Interviewer: What is the target?

Designer: It is a bacterial SCP orthologue domain-containing protein from Microbispora, possibly just one domain of it. The binder is a nanobody.

Interviewer: Here is the target sequence: MYEQYLHGVPEAADTVRRWARTTARQHHPALADECERIIARLVADAVPRTPADGLIKVVIIPSLTGLRIEVGDPGDPVPSGAGSEWAEVSTLAASFGASRTAQGHRAWAELRKPTRAGGDVR

And the starting nanobody: EVQLVESGGGLVQPGGSLRLSCAASDYISGIVTMGWYRQAPGKGREFVAAITFSGITNYADSVKGRFTISRDNSKNTVYLQMNSLRAEDTAVYYCAAGVSPRKPKLYWGQGTQVTVSS

Folding the sequences together gives this model.
């Protein structure tokens, strides 16, 4: 498990990209581009919900089959007025979601290693 | 319960340099990020720079290339080197720290005055 705490500023999304790519390459190099893109979108989505004294928590959880990404924020108080950051996440992730938590808002995405082409996989 | 002590503020001419320091109390474990914010008279507090425990840095666009944040791993201390100072950098500078929390939230120092005046 790898984690970082980011200040809730627009620059946070670009700042996290290199860390995410480096972390993904240690475990699943084929997922590094997707991990970088997804984490940047989830962080950008979290920024408008994060007050000036709030932090965004970013977690990358490697497994044998892929990577799980989690982005938490205090969830207070204004929904984003920007276009959906989730469109790209939905294209790249195997699964994703978001929920309200006792500590605020949490978004997540799961990336899986590519399956073999043309294979029938269970 | 988090104690942050800033130092290094003062009066400086335009184009000059200052180095701010912020020490967190030795008892505090779990500091995951430290940074600097500033507040000019009549304005809201704005982000300046931050550094994570792992060394990831982040800067406001207005200070990129002029300010450098760094940390001393042995002392729970963060520094802000401010070069090429301008009148618009005049503000109270606040140290901030994030601690490995159940709720991600910043703790604040009392602030140190930086004045850039000819």
């Amino acid at each position: 498990m790898y984690e970082q705490y980011l200040h809730g500023v627009p620059e946070a999304a670009d700042t996290v990209r290199r860390w995410a790519r480096t972390t993904a390459r240690q475990h699943h190099p084929a997922l590094a581009d997707e991990c970088e893109r997804i984490i940047a979108r989830l962080v950008a989505d979290a920024v408008p919900r994060t007050p000036a004294d709030g932090l965004i928590k970013v977690v990358i959880i490697p497994s044998l089959t892929g990577l799980r990404i989690e982005v938490g924020d205090p969830g207070d108080p204004v929904p984003s007025g920007a276009g959906s950051e989730w469109a790209e996440v939905s294209t790249l992730a195997a699964s994703f979601g978001a929920s309200r938590t006792a500590q605020g808002h949490r978004a997540w995405a799961e990336l899986r290693k590519p399956t073999r082409a043309g294979g029938d996989v269970r | 319960e988090v104690q942050l002590v800033e130092s290094g503020g003062g009066l400086v001419q335009p184009g000059g340099s200052l180095r701010l320091s912020c020490a967190a109390s030795d008892y505090i474990s779990g500091i995951v990020t430290m940074g600097w914010y500033r507040q000019a008279p009549g304005k809201g507090r704005e982000f300046v720079a931050a550094i994570t425990f792992s060394g990831i840095t982040n800067y406001a666009d207005s200070v990129k290339g002029r300010f450098t944040i760094s940390r001393d791993n042995s002392k729970n201390t963060v520094y802000l080197q401010m070069n090429s100072l301008r009148a618009e950098d005049t503000a109270v500078y606040y140290c901030a720290a994030g601690v490995s929390p159940r709720k991600p939230k910043l703790y604040w120092g009392q602030g140190t005055q930086v004045t850039v005046s000819s």

Where do they meet?

Designer: The target's site spans a strand carrying Gln4 and Tyr5, the loop after it with His7 and Val9, a helix with Glu11, Thr15, Arg18 and Trp19, and a loop with Asp53 and Leu55. Numbering runs sequentially along each chain, with no antibody scheme. All structures and outcomes here are computed rather than measured, so read every effect on binding as a prediction.

Interviewer: What happens with proline in place of Leu106, in the binder's CDR3?

Designer: It comes out behind the starting design, the current lead, in the prediction. Leucine packs against the target's His7, Asp53 and Leu55, and its backbone hydrogen-bonds to that of Asp53. The mutant has no reliable pose. Proline restricts the backbone and lacks an amide hydrogen, which may disturb that pairing.

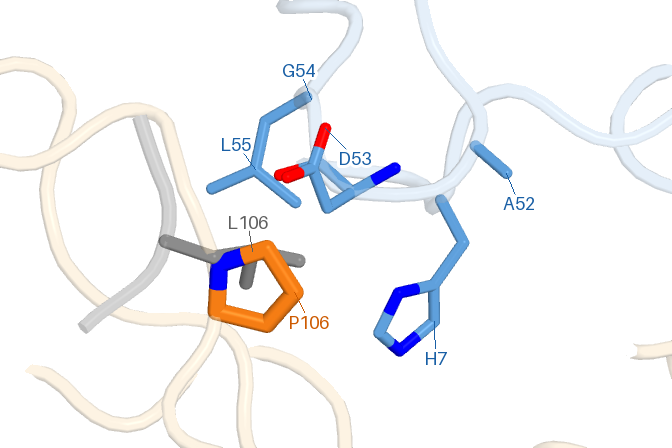
Proline in place of Leu106 near the target's His7, Asp53 and Leu55, with the old side chain gray, the new one orange and target residues blue. These views use one predicted model apiece and draw its polar contacts as dashes; the discussion ignores those that don't recur across predictions.

Interviewer: And isoleucine in place of Leu106?

Designer: The modelled interaction is about the same. Isoleucine keeps leucine's partners and backbone bond, though the binder's Pro104 loses its backbone bond to the target's Leu55. A similar hydrophobic side chain seems able to do the job. Leucine stays.

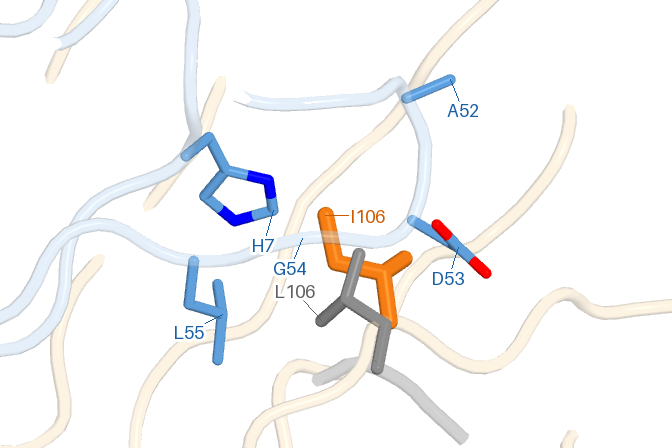
Isoleucine in place of Leu106, beside the target's His7, Asp53 and Leu55.

Interviewer: What about lysine in place of Leu106?

Designer: This mutant underperforms in silico and cannot be placed with confidence. The target's Asp53 might seem to invite a positive charge, but leucine also lies against His7 and Leu55, where a flexible, charged side chain is probably a poor substitute.

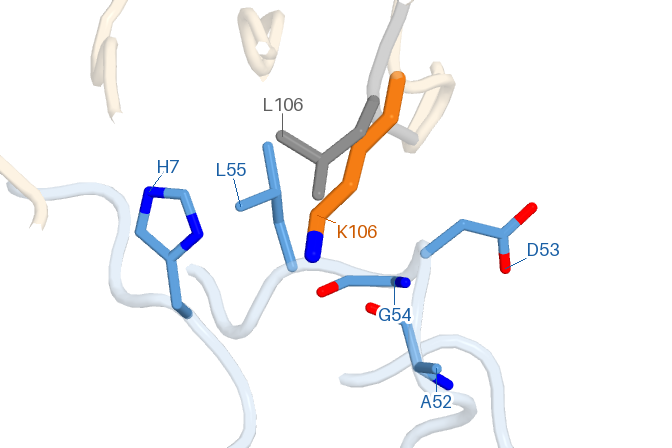
Lysine in place of Leu106, overlaid on the current lead's pose near the target's His7, Asp53 and Leu55.

Interviewer: In CDR2, how does asparagine in place of Ser54 fare?

Designer: It comes out level in the prediction. Serine hydrogen-bonds to the target's Gln4, whereas asparagine only grazes it, so that bond appears dispensable. The current lead keeps serine.

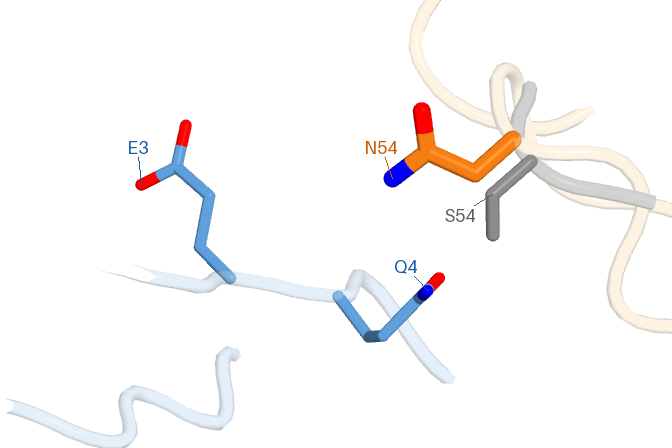
Asparagine in place of Ser54, with the target's Glu3 and Gln4.

Interviewer: Take isoleucine in place of Thr33 in CDR1, together with histidine in place of Ile56 in CDR2.

Designer: The modelled interaction gets weaker, and the pose becomes uncertain. Thr33 hydrogen-bonds to the target's His7 and packs on His7 and Leu55, while Ile56 rests against the target's Gln4 and Trp19. One replacement removes a hydroxyl and the other makes a hydrophobic contact more polar. Either could be responsible, and neither is kept.

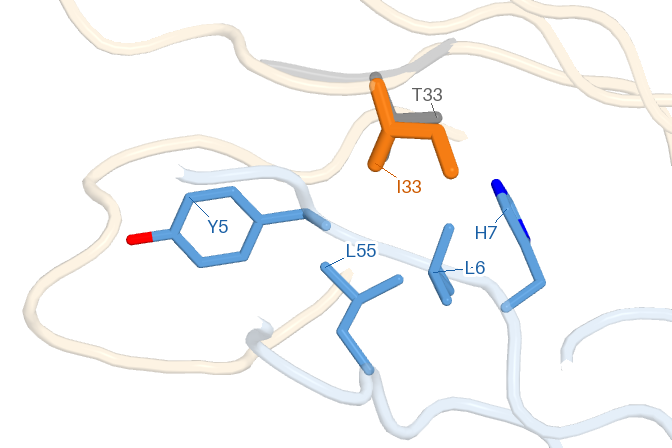
Isoleucine in place of Thr33, overlaid on the current lead's pose near the target's Tyr5, His7 and Leu55.

Interviewer: What does tryptophan in place of Lys105 do in CDR3?

Designer: It falls behind in the prediction. Lysine only brushes the target's Asp53 and Leu55, and the mutant yields no dependable pose. Losing a positive charge near Asp53 could matter, as could the ring's bulk.

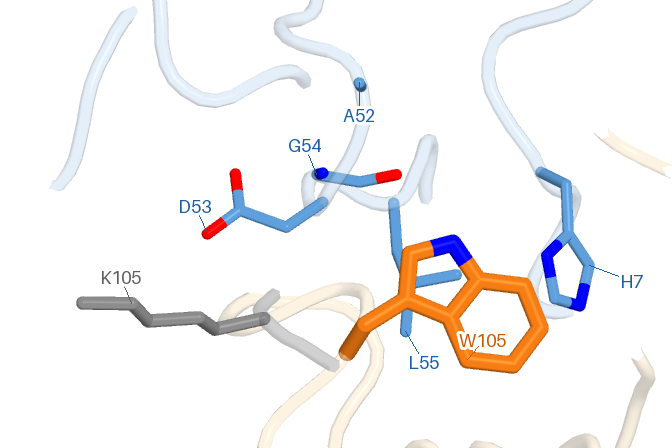
Tryptophan in place of Lys105, overlaid on the current lead's pose near the target's Asp53 and Leu55.

Interviewer: And tyrosine in place of Lys105?

Designer: Tyrosine also underperforms in silico, again without a trustworthy pose. Both aromatic replacements suggest that a flexible, positive side chain suits the neighborhood of the target's Asp53 better, even when direct contact is faint.

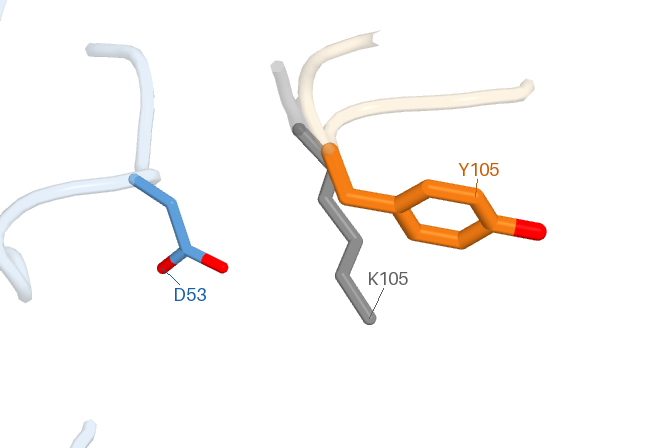
Tyrosine in place of Lys105, overlaid on the current lead's pose beside the target's Asp53.

Interviewer: How about leucine in place of Ile56, with arginine in place of Lys105?

Designer: The pair outperforms the starting design in silico and becomes the current lead. Leucine keeps the contact with the target's Trp19 and trades Gln4 for Thr15. Arginine, like lysine, hardly reaches the target's Asp53 and Leu55, and the binder's Pro104 loses its backbone bond to Leu55. Leucine's branching may fit the helix better, but the two replacements cannot be credited separately.

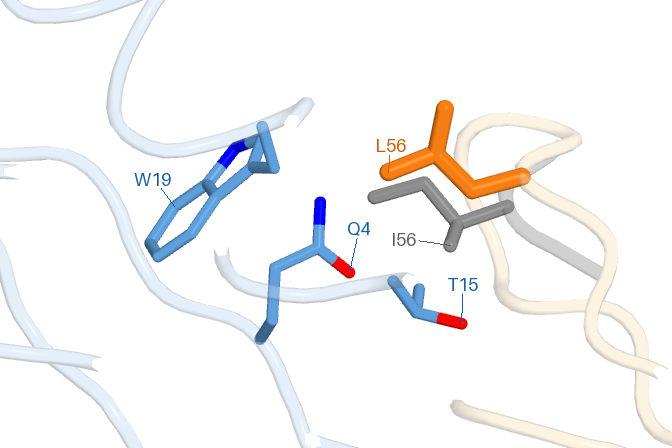
Leucine in place of Ile56, with the target's Gln4, Thr15 and Trp19.

Interviewer: What follows from serine in place of Asn58, in CDR2?

Designer: The modelled interaction gets stronger, and serine joins the current lead. Asparagine packs on the target's Glu11 and Thr15 and hydrogen-bonds to Thr15. Serine keeps the Thr15 packing and bond but leaves Glu11. A compact hydroxyl side chain may sit more easily against this helix than an amide.

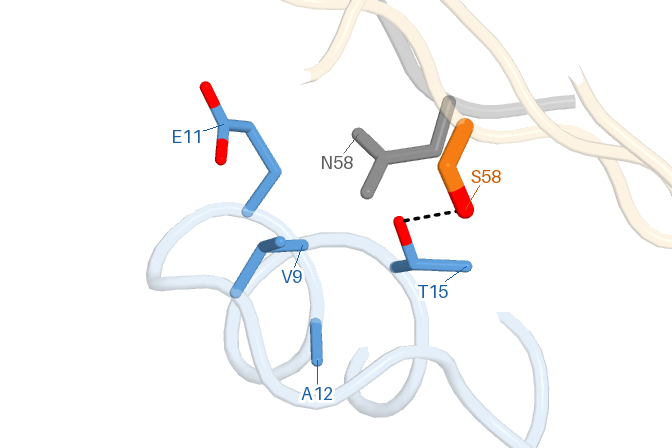
Serine in place of Asn58, near the target's Val9, Glu11, Ala12 and Thr15.

Interviewer: And glycine in place of Arg102, in CDR3?

Designer: Glycine comes out ahead in the prediction and is carried forward. Neither residue has a lasting contact with the target, although the binder's Thr52 now packs on the target's Gln4. The contacts don't really explain the gain; glycine may let the loop settle differently.

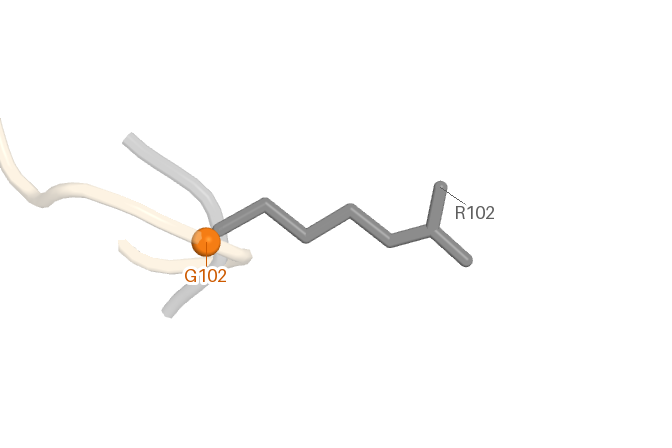
Glycine in place of Arg102, with no target residue close enough to be drawn.

Interviewer: What happens with asparagine in place of Leu106?

Designer: The modelled interaction gets much weaker. Asparagine keeps the backbone bond and packing with the target's Asp53, and even hydrogen-bonds to His7, but it loses leucine's packing on His7 and Leu55. Since isoleucine is tolerated, hydrophobic coverage seems worth more here than an added hydrogen bond.

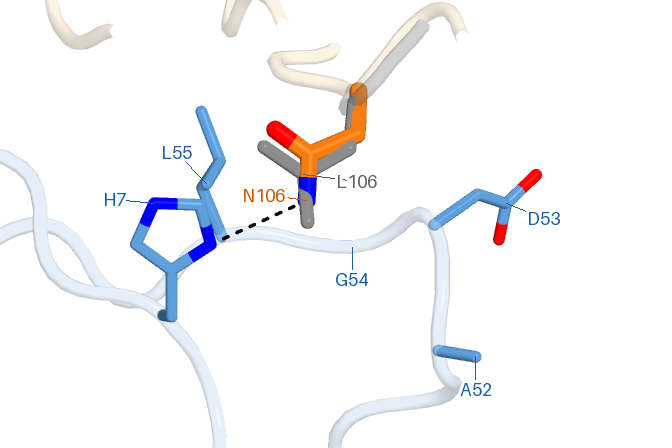
Asparagine in place of Leu106, beside the target's His7, Asp53 and Leu55.

Interviewer: Consider threonine in place of Ser58, with leucine in place of Pro101 in CDR3.

Designer: This mutant outperforms the current lead in silico and takes over. In the lead it replaces, serine only packs on the target's Thr15. Threonine hydrogen-bonds to Thr15 as well and packs on Glu11, which the binder's Phe47 stops touching. Position 101 makes no steady contact either way. Threonine's extra methyl plausibly improves the fit, but Leu101 could help through loop shape.

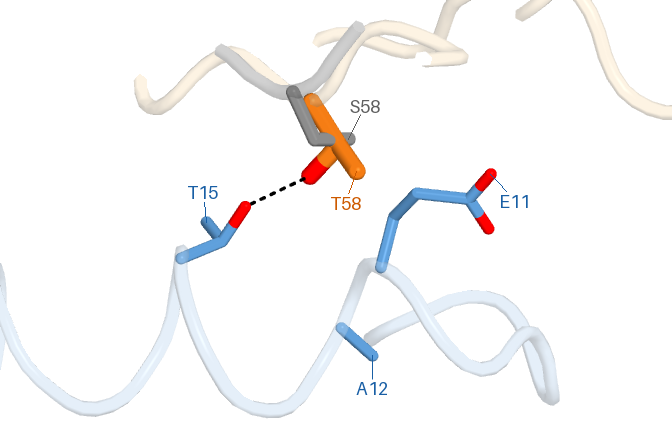
Threonine in place of Ser58, with the target's Glu11, Ala12 and Thr15.

Interviewer: What about proline in place of Thr52, in CDR2?

Designer: Proline comes out behind in the prediction. It still packs on the target's Gln4 but cannot supply threonine's hydrogen bond. Its neighbors shift too: the binder's Ser54 bonds to the target's Glu3 backbone instead of Gln4, and Leu56 gives up packing on Gln4 and Thr15 while gaining a backbone bond to Gln4. The binder's Thr33 picks up the target's Leu55, but the new contacts apparently don't compensate.

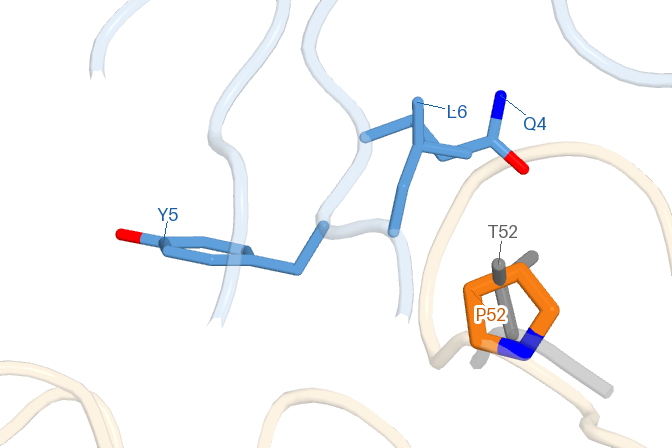
Proline in place of Thr52, beside the target's Gln4, Tyr5 and Leu6.

Interviewer: And alanine in place of Leu56?

Designer: It underperforms badly in silico. In the current lead, leucine packs against the target's Gln4, Thr15 and Trp19. Alanine merely skims the first two and misses Trp19. The binder's Thr57 gains a backbone bond to Thr15, but a lone methyl probably leaves too much of this patch uncovered.

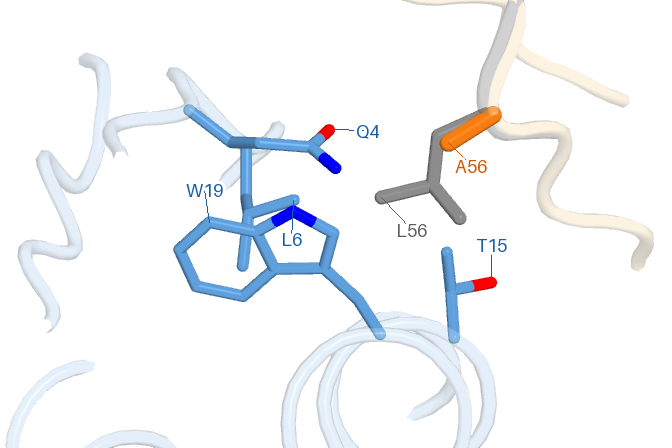
Alanine in place of Leu56, with the target's Gln4, Leu6, Thr15 and Trp19.

Interviewer: How does phenylalanine in place of Leu56 compare?

Designer: The modelled interaction gets weaker. The ring keeps the target's Thr15 and Trp19 and reaches Arg18 but loses Gln4, while the binder's Phe47 picks up the target's Glu11. Shape seems to count alongside hydrophobicity, with leucine fitting better between strand and helix.

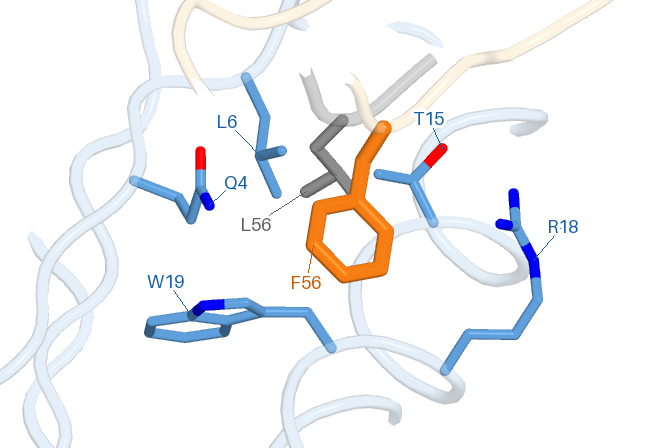
Phenylalanine in place of Leu56, near the target's Gln4, Thr15, Arg18 and Trp19.

Interviewer: What if phenylalanine in place of Leu56 comes with isoleucine in place of Val32, in CDR1?

Designer: That mutant comes out far behind the current lead in the prediction. Isoleucine packs on the target's Tyr5 as valine does. Phenylalanine now contacts only Arg18 and Trp19, losing both Gln4 and Thr15, and the binder's Phe47 again meets the target's Glu11. The drop exceeds that for phenylalanine alone, suggesting that isoleucine adds a cost, at least in this combination.

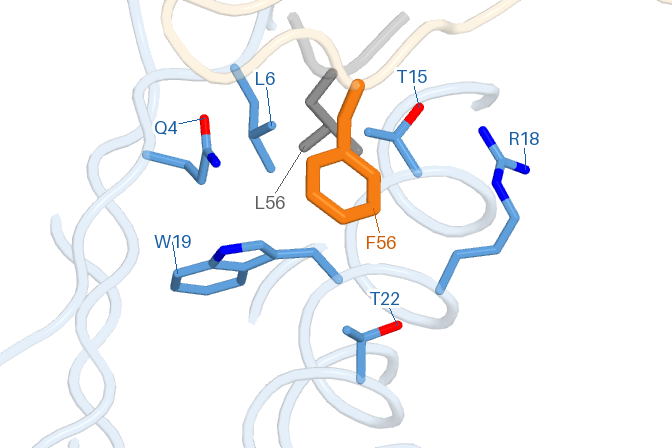
Phenylalanine in place of Leu56 in the double mutant, near the target's Thr15, Arg18, Trp19 and Thr22.

Interviewer: In CDR3, what does tryptophan in place of Ser100 do?

Designer: It underperforms in silico. Serine packs on the target's Tyr5; tryptophan adds Leu55 and Lys57, and the binder's Thr33 also reaches Leu55. However, the binder's Pro104 loses Tyr5, and Arg105 loses the salt bridge it makes with the target's Asp53 in the current lead. The large ring may gain its contacts by displacing the rest of the loop.

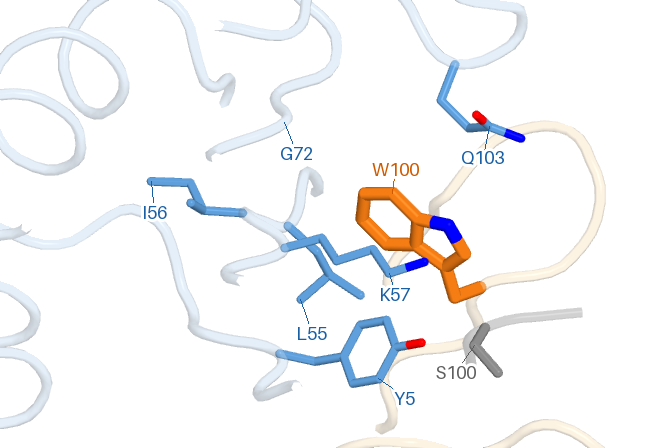
Tryptophan in place of Ser100, with the target's Tyr5, Leu55 and Lys57.

Interviewer: And glutamine in place of Thr33?

Designer: The modelled interaction gets far weaker. Like threonine, glutamine hydrogen-bonds to and packs on the target's His7, and it adds Leu55, so the contacts don't account for the loss. The longer side chain may be awkward to fit where the binder closes around His7.

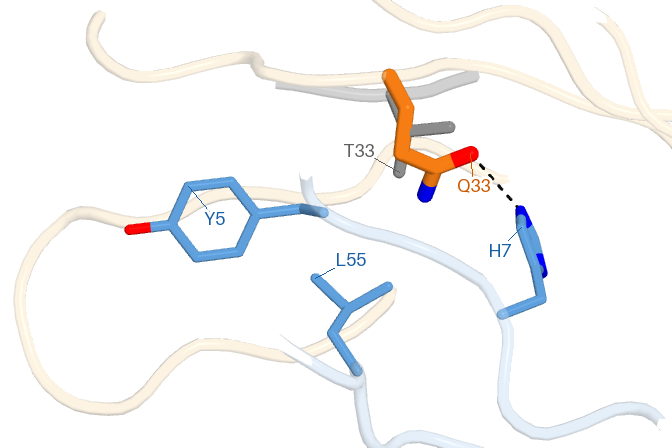
Glutamine in place of Thr33, beside the target's Tyr5, His7 and Leu55.

Interviewer: What about threonine in place of Ser100, with lysine in place of Arg105?

Designer: The prediction is essentially unchanged. Threonine packs on the target's Tyr5 as serine does, and lysine preserves arginine's packing and salt bridge with Asp53. Both replacements conserve the chemistry, which probably explains the tie. The current lead stays.

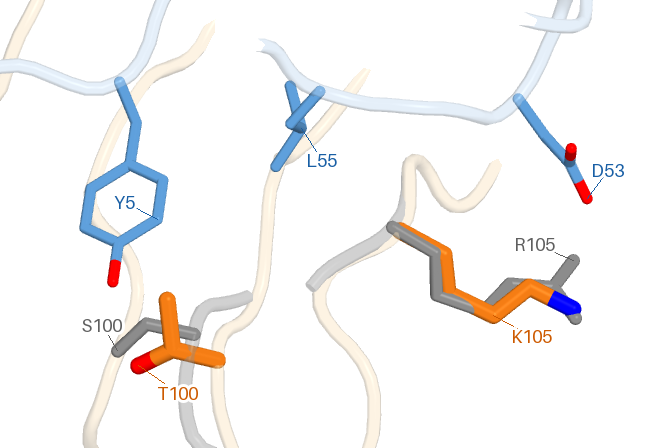
Threonine in place of Ser100 and lysine in place of Arg105, with the target's Tyr5, Asp53 and Leu55.

Interviewer: Which design is best overall?

Designer: The current lead, carrying Leu56, Thr58, Leu101, Gly102 and Arg105. It comes out far ahead of the start in the prediction, with a confidently modelled interface. Its sequence is: EVQLVESGGGLVQPGGSLRLSCAASDYISGIVTMGWYRQAPGKGREFVAAITFSGLTTYADSVKGRFTISRDNSKNTVYLQMNSLRAEDTAVYYCAAGVSLGKPRLYWGQGTQVTVSS

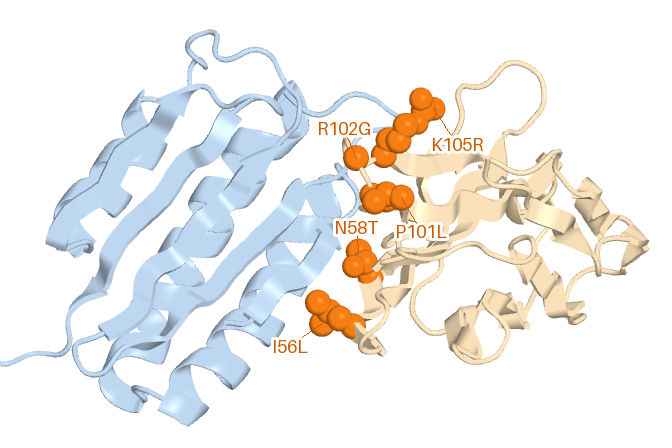
The final complex, with the target pale blue, the binder pale orange and the side chains that differ from the start as orange spheres.

Interviewer: So what does this target want from a binder?

Designer: The predictions favor close packing around the target's His7. The binder's Thr33 and framework Tyr37 hydrogen-bond to it, while Phe47, Ala50 and Leu106 pack against it, though Tyr37, Phe47 and Ala50 are never varied. Binder position 106 does best with leucine or isoleucine, covering the target's His7 and Leu55 and pairing with the Asp53 backbone.

Along the target's strand and helix, they favor leucine at binder position 56 against Gln4, Thr15 and Trp19, a small hydroxyl side chain at 58 facing Thr15, and threonine at 52 bonding to Gln4. Beside the target's Tyr5, they favor valine at 32 and serine or threonine at 100. Position 105 suits arginine or lysine near the target's Asp53, and glycine at 102 helps in the models without a steady contact.

They argue against proline at binder positions 52 and 106, asparagine or lysine at 106, glutamine at 33, alanine at 56, and bulky aromatics at 56, 100 and 105. On this site, the predictions favor side chains of matching size and chemistry over those that simply add contacts.